A minibinder for a DUF1428 protein

The target is a DUF1428 domain-containing protein from Bacillaceae, possibly a single domain of it. The site is a largely helical surface with adjoining strands, mixing acidic, polar and hydrophobic side chains.

Target sequence: MAHLLVYLYKIKPEAKEKFLEISAKTNKKFQEYGGVTEQIFKLSPSSKNYGISLIPEKLDVKEDEELWIGLLHFQSEEHVRITMEDFDSDKEVNELLNEFVAHVAPLDHILFGEFVSEHTTIKR

Starting binder, 65 residues: EEPMSAAELRAEIARLREQLRQVAEFYRRHLASPRRSPYVERRLWRFMQYLMSEIAELEARLRAQ

Co-folded model of the target and the binder:
Amino acid sequence: MAHLLVYLYKIKPEAKEKFLEISAKTNKKFQEYGGVTEQIFKLSPSSKNYGISLIPEKLDVKEDEELWIGLLHFQSEEHVRITMEDFDSDKEVNELLNEFVAHVAPLDHILFGEFVSEHTTIKR
Amino acid sequence: EEPMSAAELRAEIARLREQLRQVAEFYRRHLASPRRSPYVERRLWRFMQYLMSEIAELEARLRAQ
Repeated sequence: MAHLLVYLYKIKPEAKEKFLEISAKTNKKFQEYGGVTEQIFKLSPSSKNYGISLIPEKLDVKEDEELWIGLLHFQSEEHVRITMEDFDSDKEVNELLNEFVAHVAPLDHILFGEFVSEHTTIKR
Repeated sequence: EEPMSAAELRAEIARLREQLRQVAEFYRRHLASPRRSPYVERRLWRFMQYLMSEIAELEARLRAQ
């Protein structure tokens, strides 16, 4: 069953350049270890109210913060496990996380969820 | 590869020690959560081990100066 790892980042606009720089370097490591890429998107400022709750309201995103989403697609739980085993132990990866926490956002501004396809394989 | 001065080494060690304290607190709170994730536990554990290893390396370099 396909796995989708979802990250939500609450960051300040002045940290955007550093965030994207770190993301690009981190993606080279994701490609190296798992052949995957975290696709990064900024929440659109366009508001369409369809009568349902908006994500920033539920996540307590402040007026001086931006919300970004990162999506990592894996073919299976095993693909996640094999990839992350090597990725998490890489010294450069840990240096990038250290830089992230120092200059972009604290760890509690990162939200994480893992989603599993129940009926179809999520295409990469 | 630029060599760090003793003052720069002390400053970096202090920064890493504070970051390790913060990550360790976050890790303990995550372990107490009913929604804890094995992936997050492993990532935080590895990051804490990285920070401890870096601190030890920098302390050794400071002593060698």

Every structure and outcome here comes from computation, not measurement. Each candidate is made from and compared with the parent, the best design so far, and its mutations carry forward only if it wins. Residues numbered below 66 are the binder's, except the target's Leu5 and Tyr7; all higher numbers are the target's.

1. Q: On the binder's second helix, Arg42 and Arg43 form salt bridges with Asp88, Arg43 also meets Asn94 and Leu97, and Leu51 grazes Asn98. Would Arg42Lys, Arg43Leu and Leu51Trp be a step backward? A: Yes, predicted binding worsens sharply, and no reliable pose emerges. Leucine can supply neither Arg43's charge nor its hydrogen bonding, a plausible cause, though the other mutations may contribute.

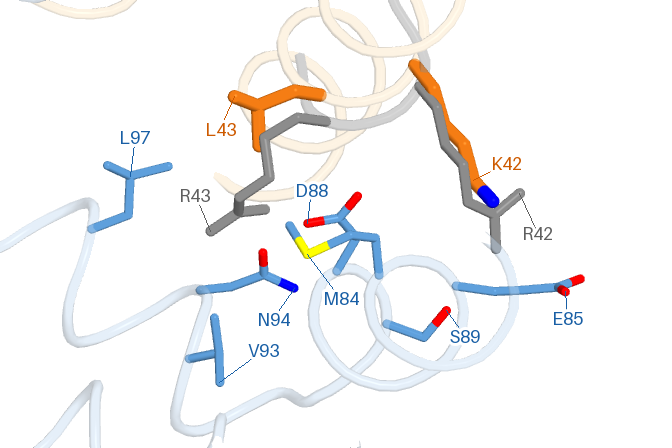
Arg43Leu and Arg42Lys near Glu85, Asp88, Asn94 and Leu97, with old side chains gray, new ones orange and target residues blue. The close-ups each come from a single predicted structure, whose polar contacts are dashed; the discussion ignores those that don't recur across predictions.

2. Q: Gln19, on the first helix, hydrogen-bonds to Asn98 and touches Val101, while Phe47, on the second, lies against Asn94, Leu97 and Asn98. Briefly: Gln19Ile with Phe47Ile, and binding? A: The pair severely impairs predicted binding, leaving the placement uncertain. Isoleucine may be unable to cover the surface that the phenyl ring does.

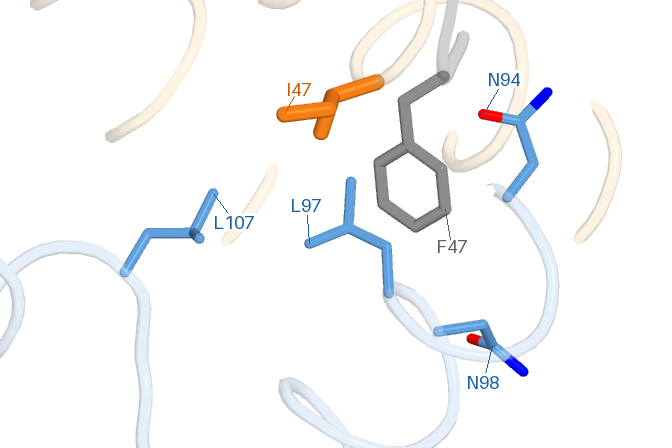
Phe47Ile beside Asn94, Leu97, Asn98 and Leu107.

3. Q: Arg15 brushes Asn98 and Ala102, and Leu44 brushes Leu107. Would Arg15Ala and Leu44Pro help or hurt the interaction? A: Hurt, badly, in the prediction, with no trustworthy complex. Such light contacts hardly explain it, but proline lacks a backbone NH and probably disrupts the second helix.

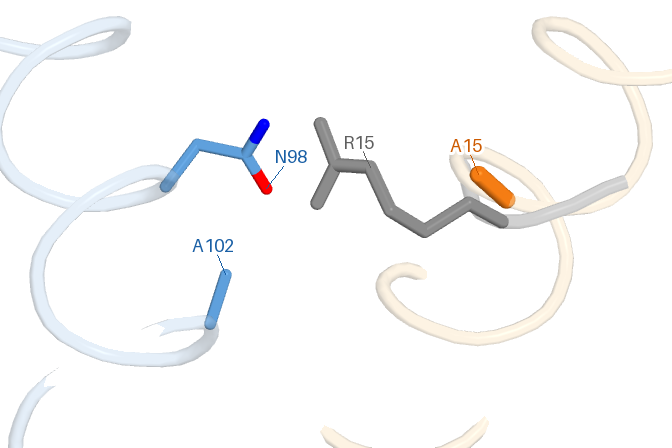
Arg15Ala near Asn98 and Ala102.

4. Q: Tyr39 hydrogen-bonds to the target's Tyr7 and rests on Met84 and Phe112, Phe47 covers Leu97 and its neighbours, and Glu57 just reaches Lys91. How does Tyr39His, Phe47His and Glu57Arg stack up against the parent? A: Far behind on predicted binding, without a dependable pose. Polar histidines may suit these hydrophobic contacts poorly, and Arg57 could repel Lys91.

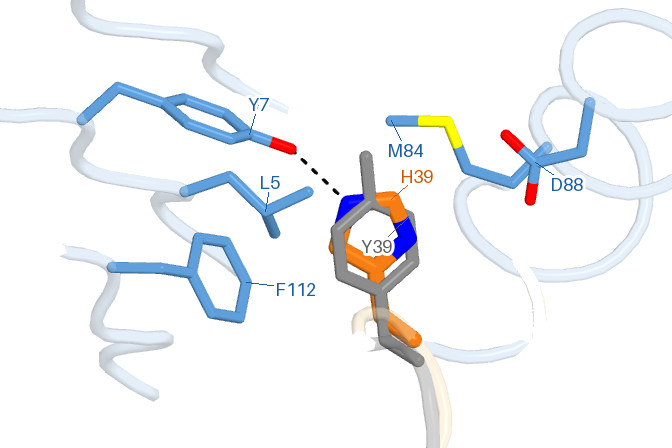
Tyr39His among the target's Leu5, Tyr7, Met84 and Phe112.

5. Q: Arg42 pairs with Asp88, and Phe47 sits on Asn94, Leu97 and Asn98. How would you characterise the effect of Arg42Gln with Phe47Leu? A: Very unfavourable: predicted binding suffers and no convincing pose forms. Glutamine removes a charge and leucine a ring, and either loss could matter.

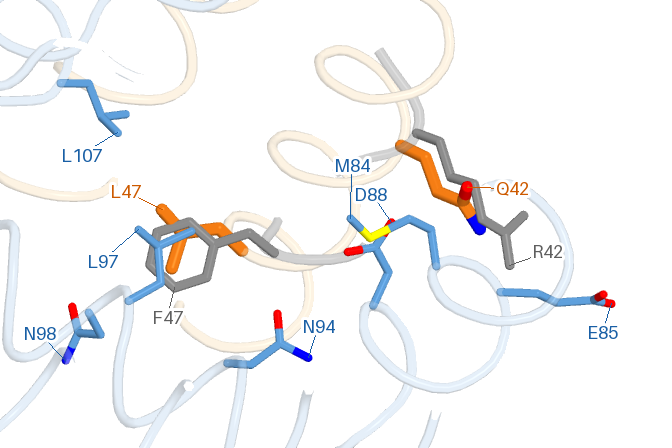
Phe47Leu and Arg42Gln with Asp88, Asn94, Leu97 and Asn98.

6. Q: Gln19 has a hydrogen bond to Asn98 and leans on Val101. What does Gln19Leu do to binding? A: It greatly strengthens predicted binding, making this candidate the parent. Leu19 keeps the Val101 contact, and Arg15 takes over hydrogen bonding to Asn98, although Val23 and Phe26 slip off Leu107. Leucine probably matches the hydrophobic valine better than glutamine does.

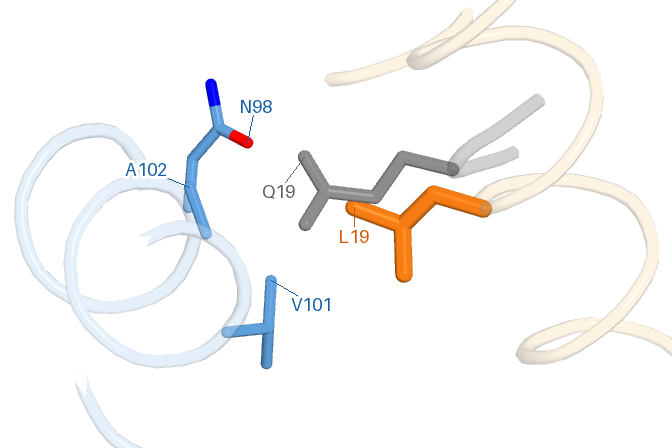
Gln19Leu beside Asn98, Val101 and Ala102.

7. Q: On the first helix, Glu12 has no steady partner and Val23 now only grazes Leu107. Would Glu12Arg and Val23Ala set the binder back? A: Yes, predicted binding worsens greatly. Arg12 brushes Asn98, Ala23 still grazes Leu107, and Phe26 gains Asp108 while Arg42 loses Glu85. These small shifts do not explain the size of the drop.

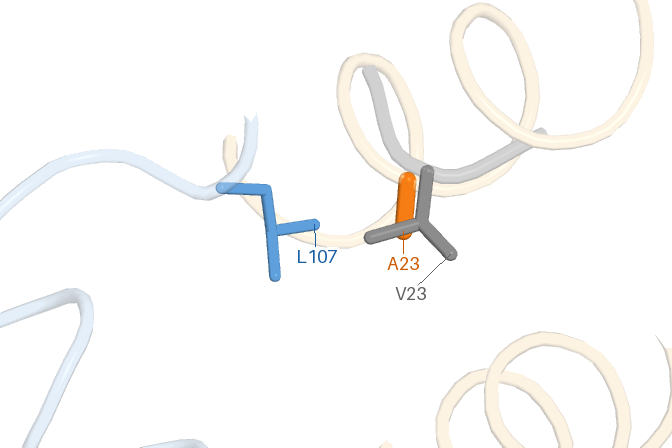
Val23Ala next to Leu107.

8. Q: Leu16 skims Asn98, Glu18 makes no lasting contact, and Tyr39 now lies against Val80 and Glu114. Briefly: Leu16Asp, Glu18Arg and Tyr39Leu, and binding? A: They improve predicted binding, and all three carry forward. Leu39 nestles among the target's Leu5, Val80, Met84 and Phe112, while Asp16 and Arg18 add no firm contact. Arg42 gains a salt bridge to Glu85, and Arg43 a hydrogen bond to Asp88's backbone. Leucine's fit in that hydrophobic patch is a likely contributor, though untested alone.

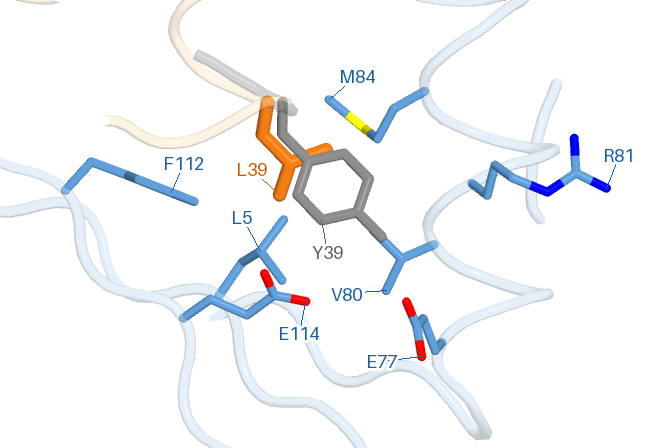
Tyr39Leu among the target's Leu5, Val80, Met84, Phe112 and Glu114.

9. Q: Phe26 touches Asp108, Arg42 pairs with Glu85, and Arg43 engages Asp88, Asn94 and Leu97. Would Phe26Gly, Arg42Lys and Arg43Gln help or hurt? A: Hurt, and the predicted loss is large. Lys42 keeps the salt bridge, but Gly26 loses contact and Gln43 merely rests against Asp88. The loss of Arg43's polar network is a likely cause, and glycine may also loosen the first helix.

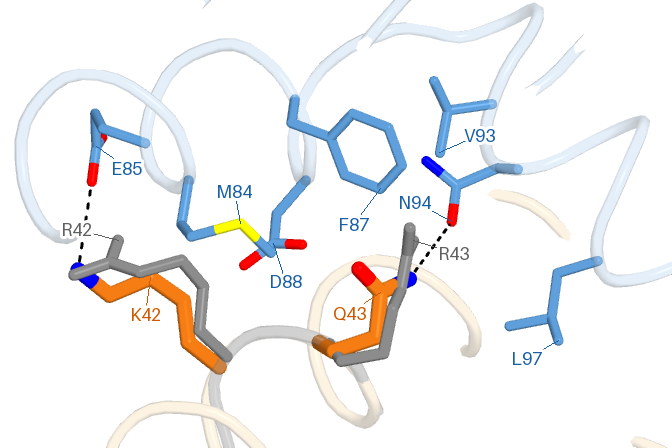
Arg43Gln and Arg42Lys near Glu85, Asp88, Asn94 and Leu97.

10. Q: Asp16 grazes Asn98, Leu39 occupies the hydrophobic patch, and Arg43 bonds to Asp88 and Asn94. How does Asp16Glu, Leu39Tyr and Arg43Tyr compare with the parent? A: It is predicted to fall far behind. Glu16 hydrogen-bonds to Asn98, and Tyr39 to the target's Tyr7, though it leaves Val80. Tyr43 touches Asp88 and Leu97 without arginine's salt bridge or hydrogen bonds, suggesting that packing alone is insufficient here.

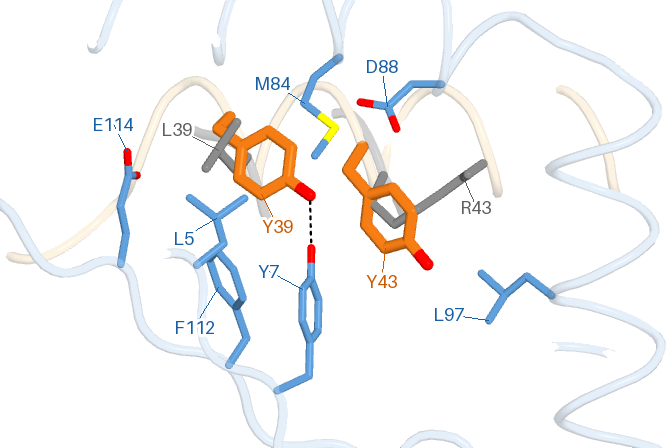
Leu39Tyr and Arg43Tyr with the target's Tyr7, Met84, Asp88, Leu97 and Phe112.

11. Q: Arg42 lies against Glu85 and Asp88, forming a salt bridge with the former, and Leu51 brushes Asn98. What is the effect of Arg42Lys with Leu51Asn? A: Strongly unfavourable: predicted binding suffers. Asn51 gains a hydrogen bond to Asn98, but Lys42 loses Glu85 and scarcely reaches Asp88, while Arg43 leaves Leu97. Lysine may be a less dependable partner for these acids, or asparagine may destabilise the helix.

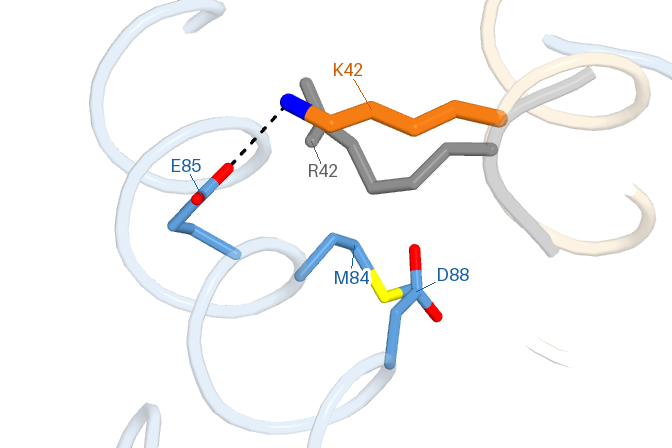
Arg42Lys near Met84, Glu85 and Asp88.

12. Q: Leu19 rests on Val101, and Tyr50, on the second helix, lies along Asn94, Glu95 and Asn98. What do Leu19His and Tyr50Trp do to binding? A: They strengthen it in the model, and both join the parent. His19 keeps Val101, adds Ala102 and hydrogen-bonds to Asn98, while Trp50 extends to Lys91. Arg15 also pairs with Glu99, and Asp16 bonds to Asn98. Histidine seems to combine packing with polarity, and tryptophan's larger ring covers more helix, but their shares cannot be separated.

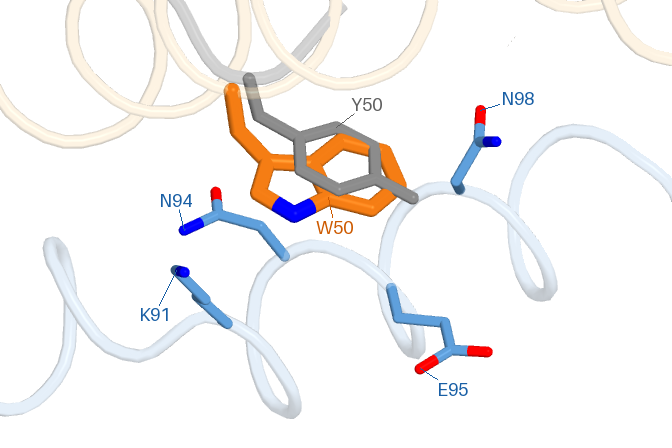
Tyr50Trp along Lys91, Asn94, Glu95 and Asn98.

13. Q: His19 meets Asn98, Val101 and Ala102, Phe26 touches Leu107 and Asp108, and Arg42 lies against Glu85 and Asp88. Would His19Tyr, Phe26Arg and Arg42Lys be a step backward? A: Yes, predicted binding is much worse, with no credible pose. Tyrosine may crowd position 19, arginine may suit Leu107 poorly, and lysine at 42 again accompanies a loss.

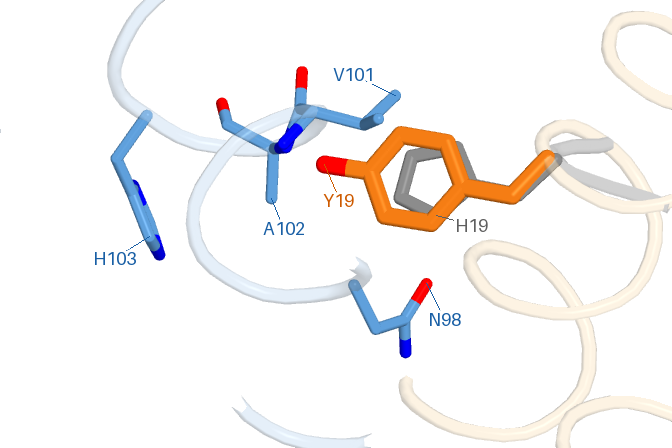
His19Tyr, laid onto the parent's pose, near Asn98, Val101, Ala102 and His103.

14. Q: Phe26 contacts Leu107 and Asp108, the loop residue Ser37 skims Phe112, and Arg46 touches Asp88 and hydrogen-bonds to Ser89. Briefly: Phe26Leu, Ser37Asn and Arg46His, and binding? A: They improve predicted binding, giving a new parent. Leu26 keeps Leu107, Asn37 grazes Phe112 and Glu114, and His46 rests on Asp88 and Ser89. Phe47 now reaches Leu107 too, so better hydrophobic packing there may contribute.

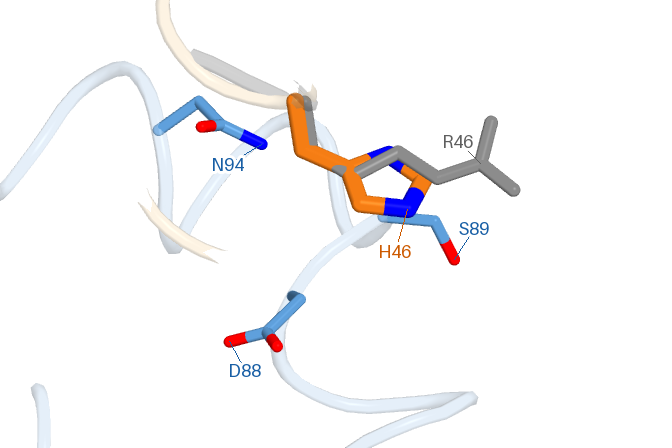
Arg46His beside Asp88, Ser89 and Asn94.

15. Q: Leu39 sits in the patch by Met84, Arg43 bonds to Asp88 and Asn94, and Leu51 brushes Asn98. Would Leu39Asn, Arg43Trp and Leu51Arg help or hurt? A: They are predicted to hurt greatly, and the pose becomes unreliable. Asparagine puts a polar group among hydrophobic residues, and tryptophan cannot form a salt bridge; both probably cost something.

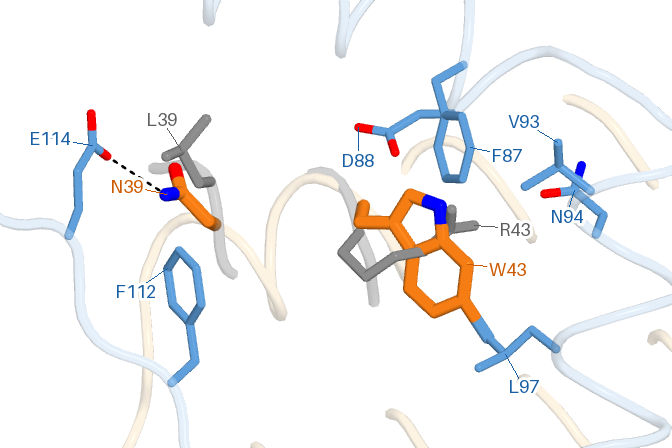
Arg43Trp and Leu39Asn near Asp88, Asn94, Leu97 and Phe112.

16. Q: His46 rests against Asp88 and Ser89. How does His46Arg stack up against the parent? A: Roughly level in predicted binding, so histidine stays. Arg46 touches Asp88 and restores the hydrogen bond to Ser89. Either residue seems to serve, which suggests that candidate 14 owes its gain mainly to its other mutations.

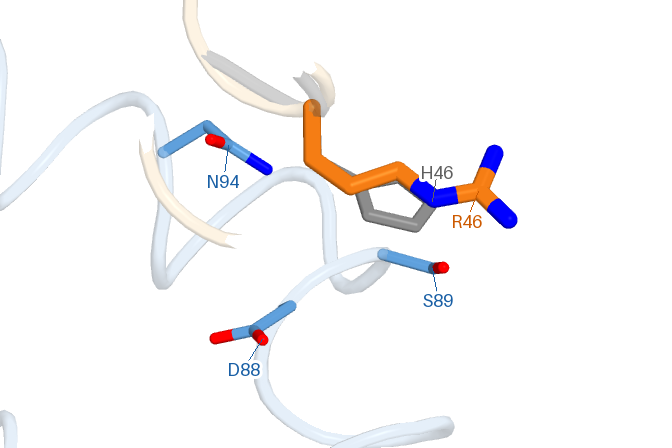
His46Arg beside Asp88, Ser89 and Asn94.

17. Q: The binder's Ser5 and Pro34 lie in loops, without steady target contacts. How would you characterise Ser5Thr with Pro34Glu? A: Neutral: predicted binding is essentially unaltered, and the parent stands. Neither new side chain engages the target, which probably explains the tolerance.

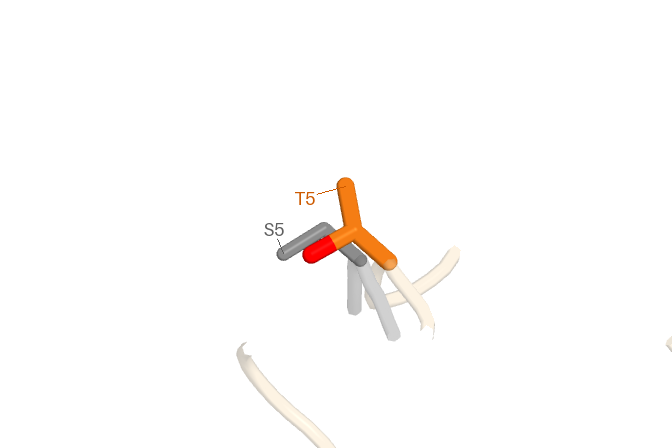
Ser5Thr, with no target residue close enough to draw.

18. Q: Leu39 contacts the target's Leu5, Val80, Met84 and Phe112, while Arg43 engages Asp88, Asn94 and Leu97. What do Leu39Met and Arg43Gln do to binding? A: They greatly weaken predicted binding. Met39 keeps all of leucine's partners, whereas Gln43 retains only a nonbonded contact with Asp88. This points to the loss of arginine, though it is not tested alone.

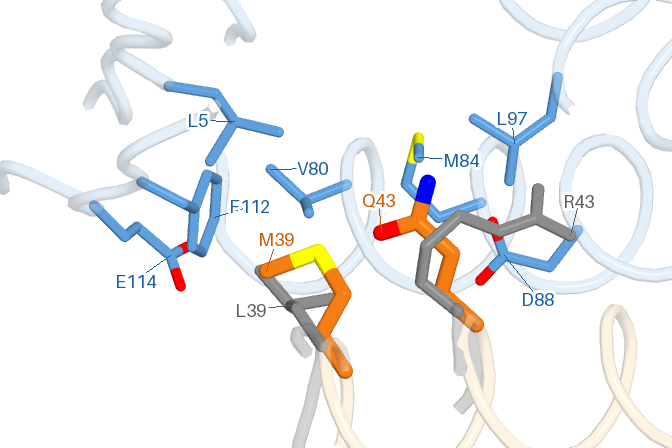
Leu39Met and Arg43Gln with the target's Leu5, Val80, Met84, Asp88, Leu97 and Phe112.

The best design is candidate 14, with a confidently modelled interface and far better predicted binding than the start. It carries Leu16Asp, Glu18Arg, Gln19His, Phe26Leu, Ser37Asn, Tyr39Leu, Arg46His and Tyr50Trp.

Final sequence: EEPMSAAELRAEIARDRRHLRQVAELYRRHLASPRRNPLVERRLWHFMQWLMSEIAELEARLRAQ

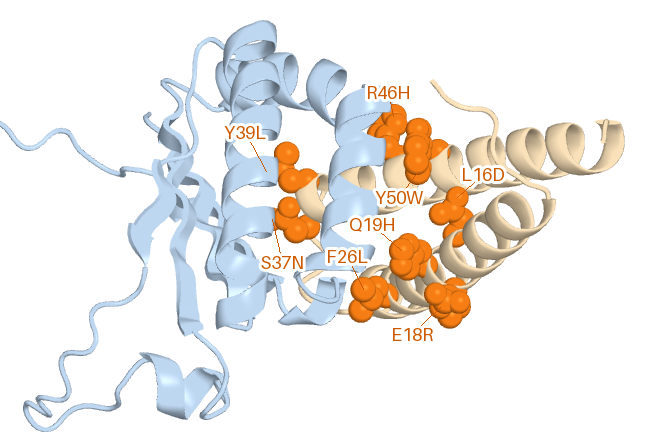
The final complex, with the target pale blue, the binder pale orange and the side chains that differ from the start as orange spheres.

So what does this target want? On the binder's second helix, the predictions favour arginine at 43 for Asp88 and Asn94, arginine at 42 beside Glu85, and phenylalanine at 47 over Leu97. Every replacement of these accompanies a large predicted loss, though always alongside other mutations. They also favour leucine at 39 for the patch around Met84 and Phe112, and tryptophan at 50 along Lys91 to Asn98. Position 46 takes histidine or arginine.

On the first helix, the predictions favour a side chain at 19 that packs against Val101, either leucine or a histidine that also bonds to Asn98, with hydrophobic Val23 and Leu26 facing Leu107. They argue against proline within the second helix, polar residues at 39, and giving up the arginines at 42 and 43, even when a new hydrogen bond appears elsewhere.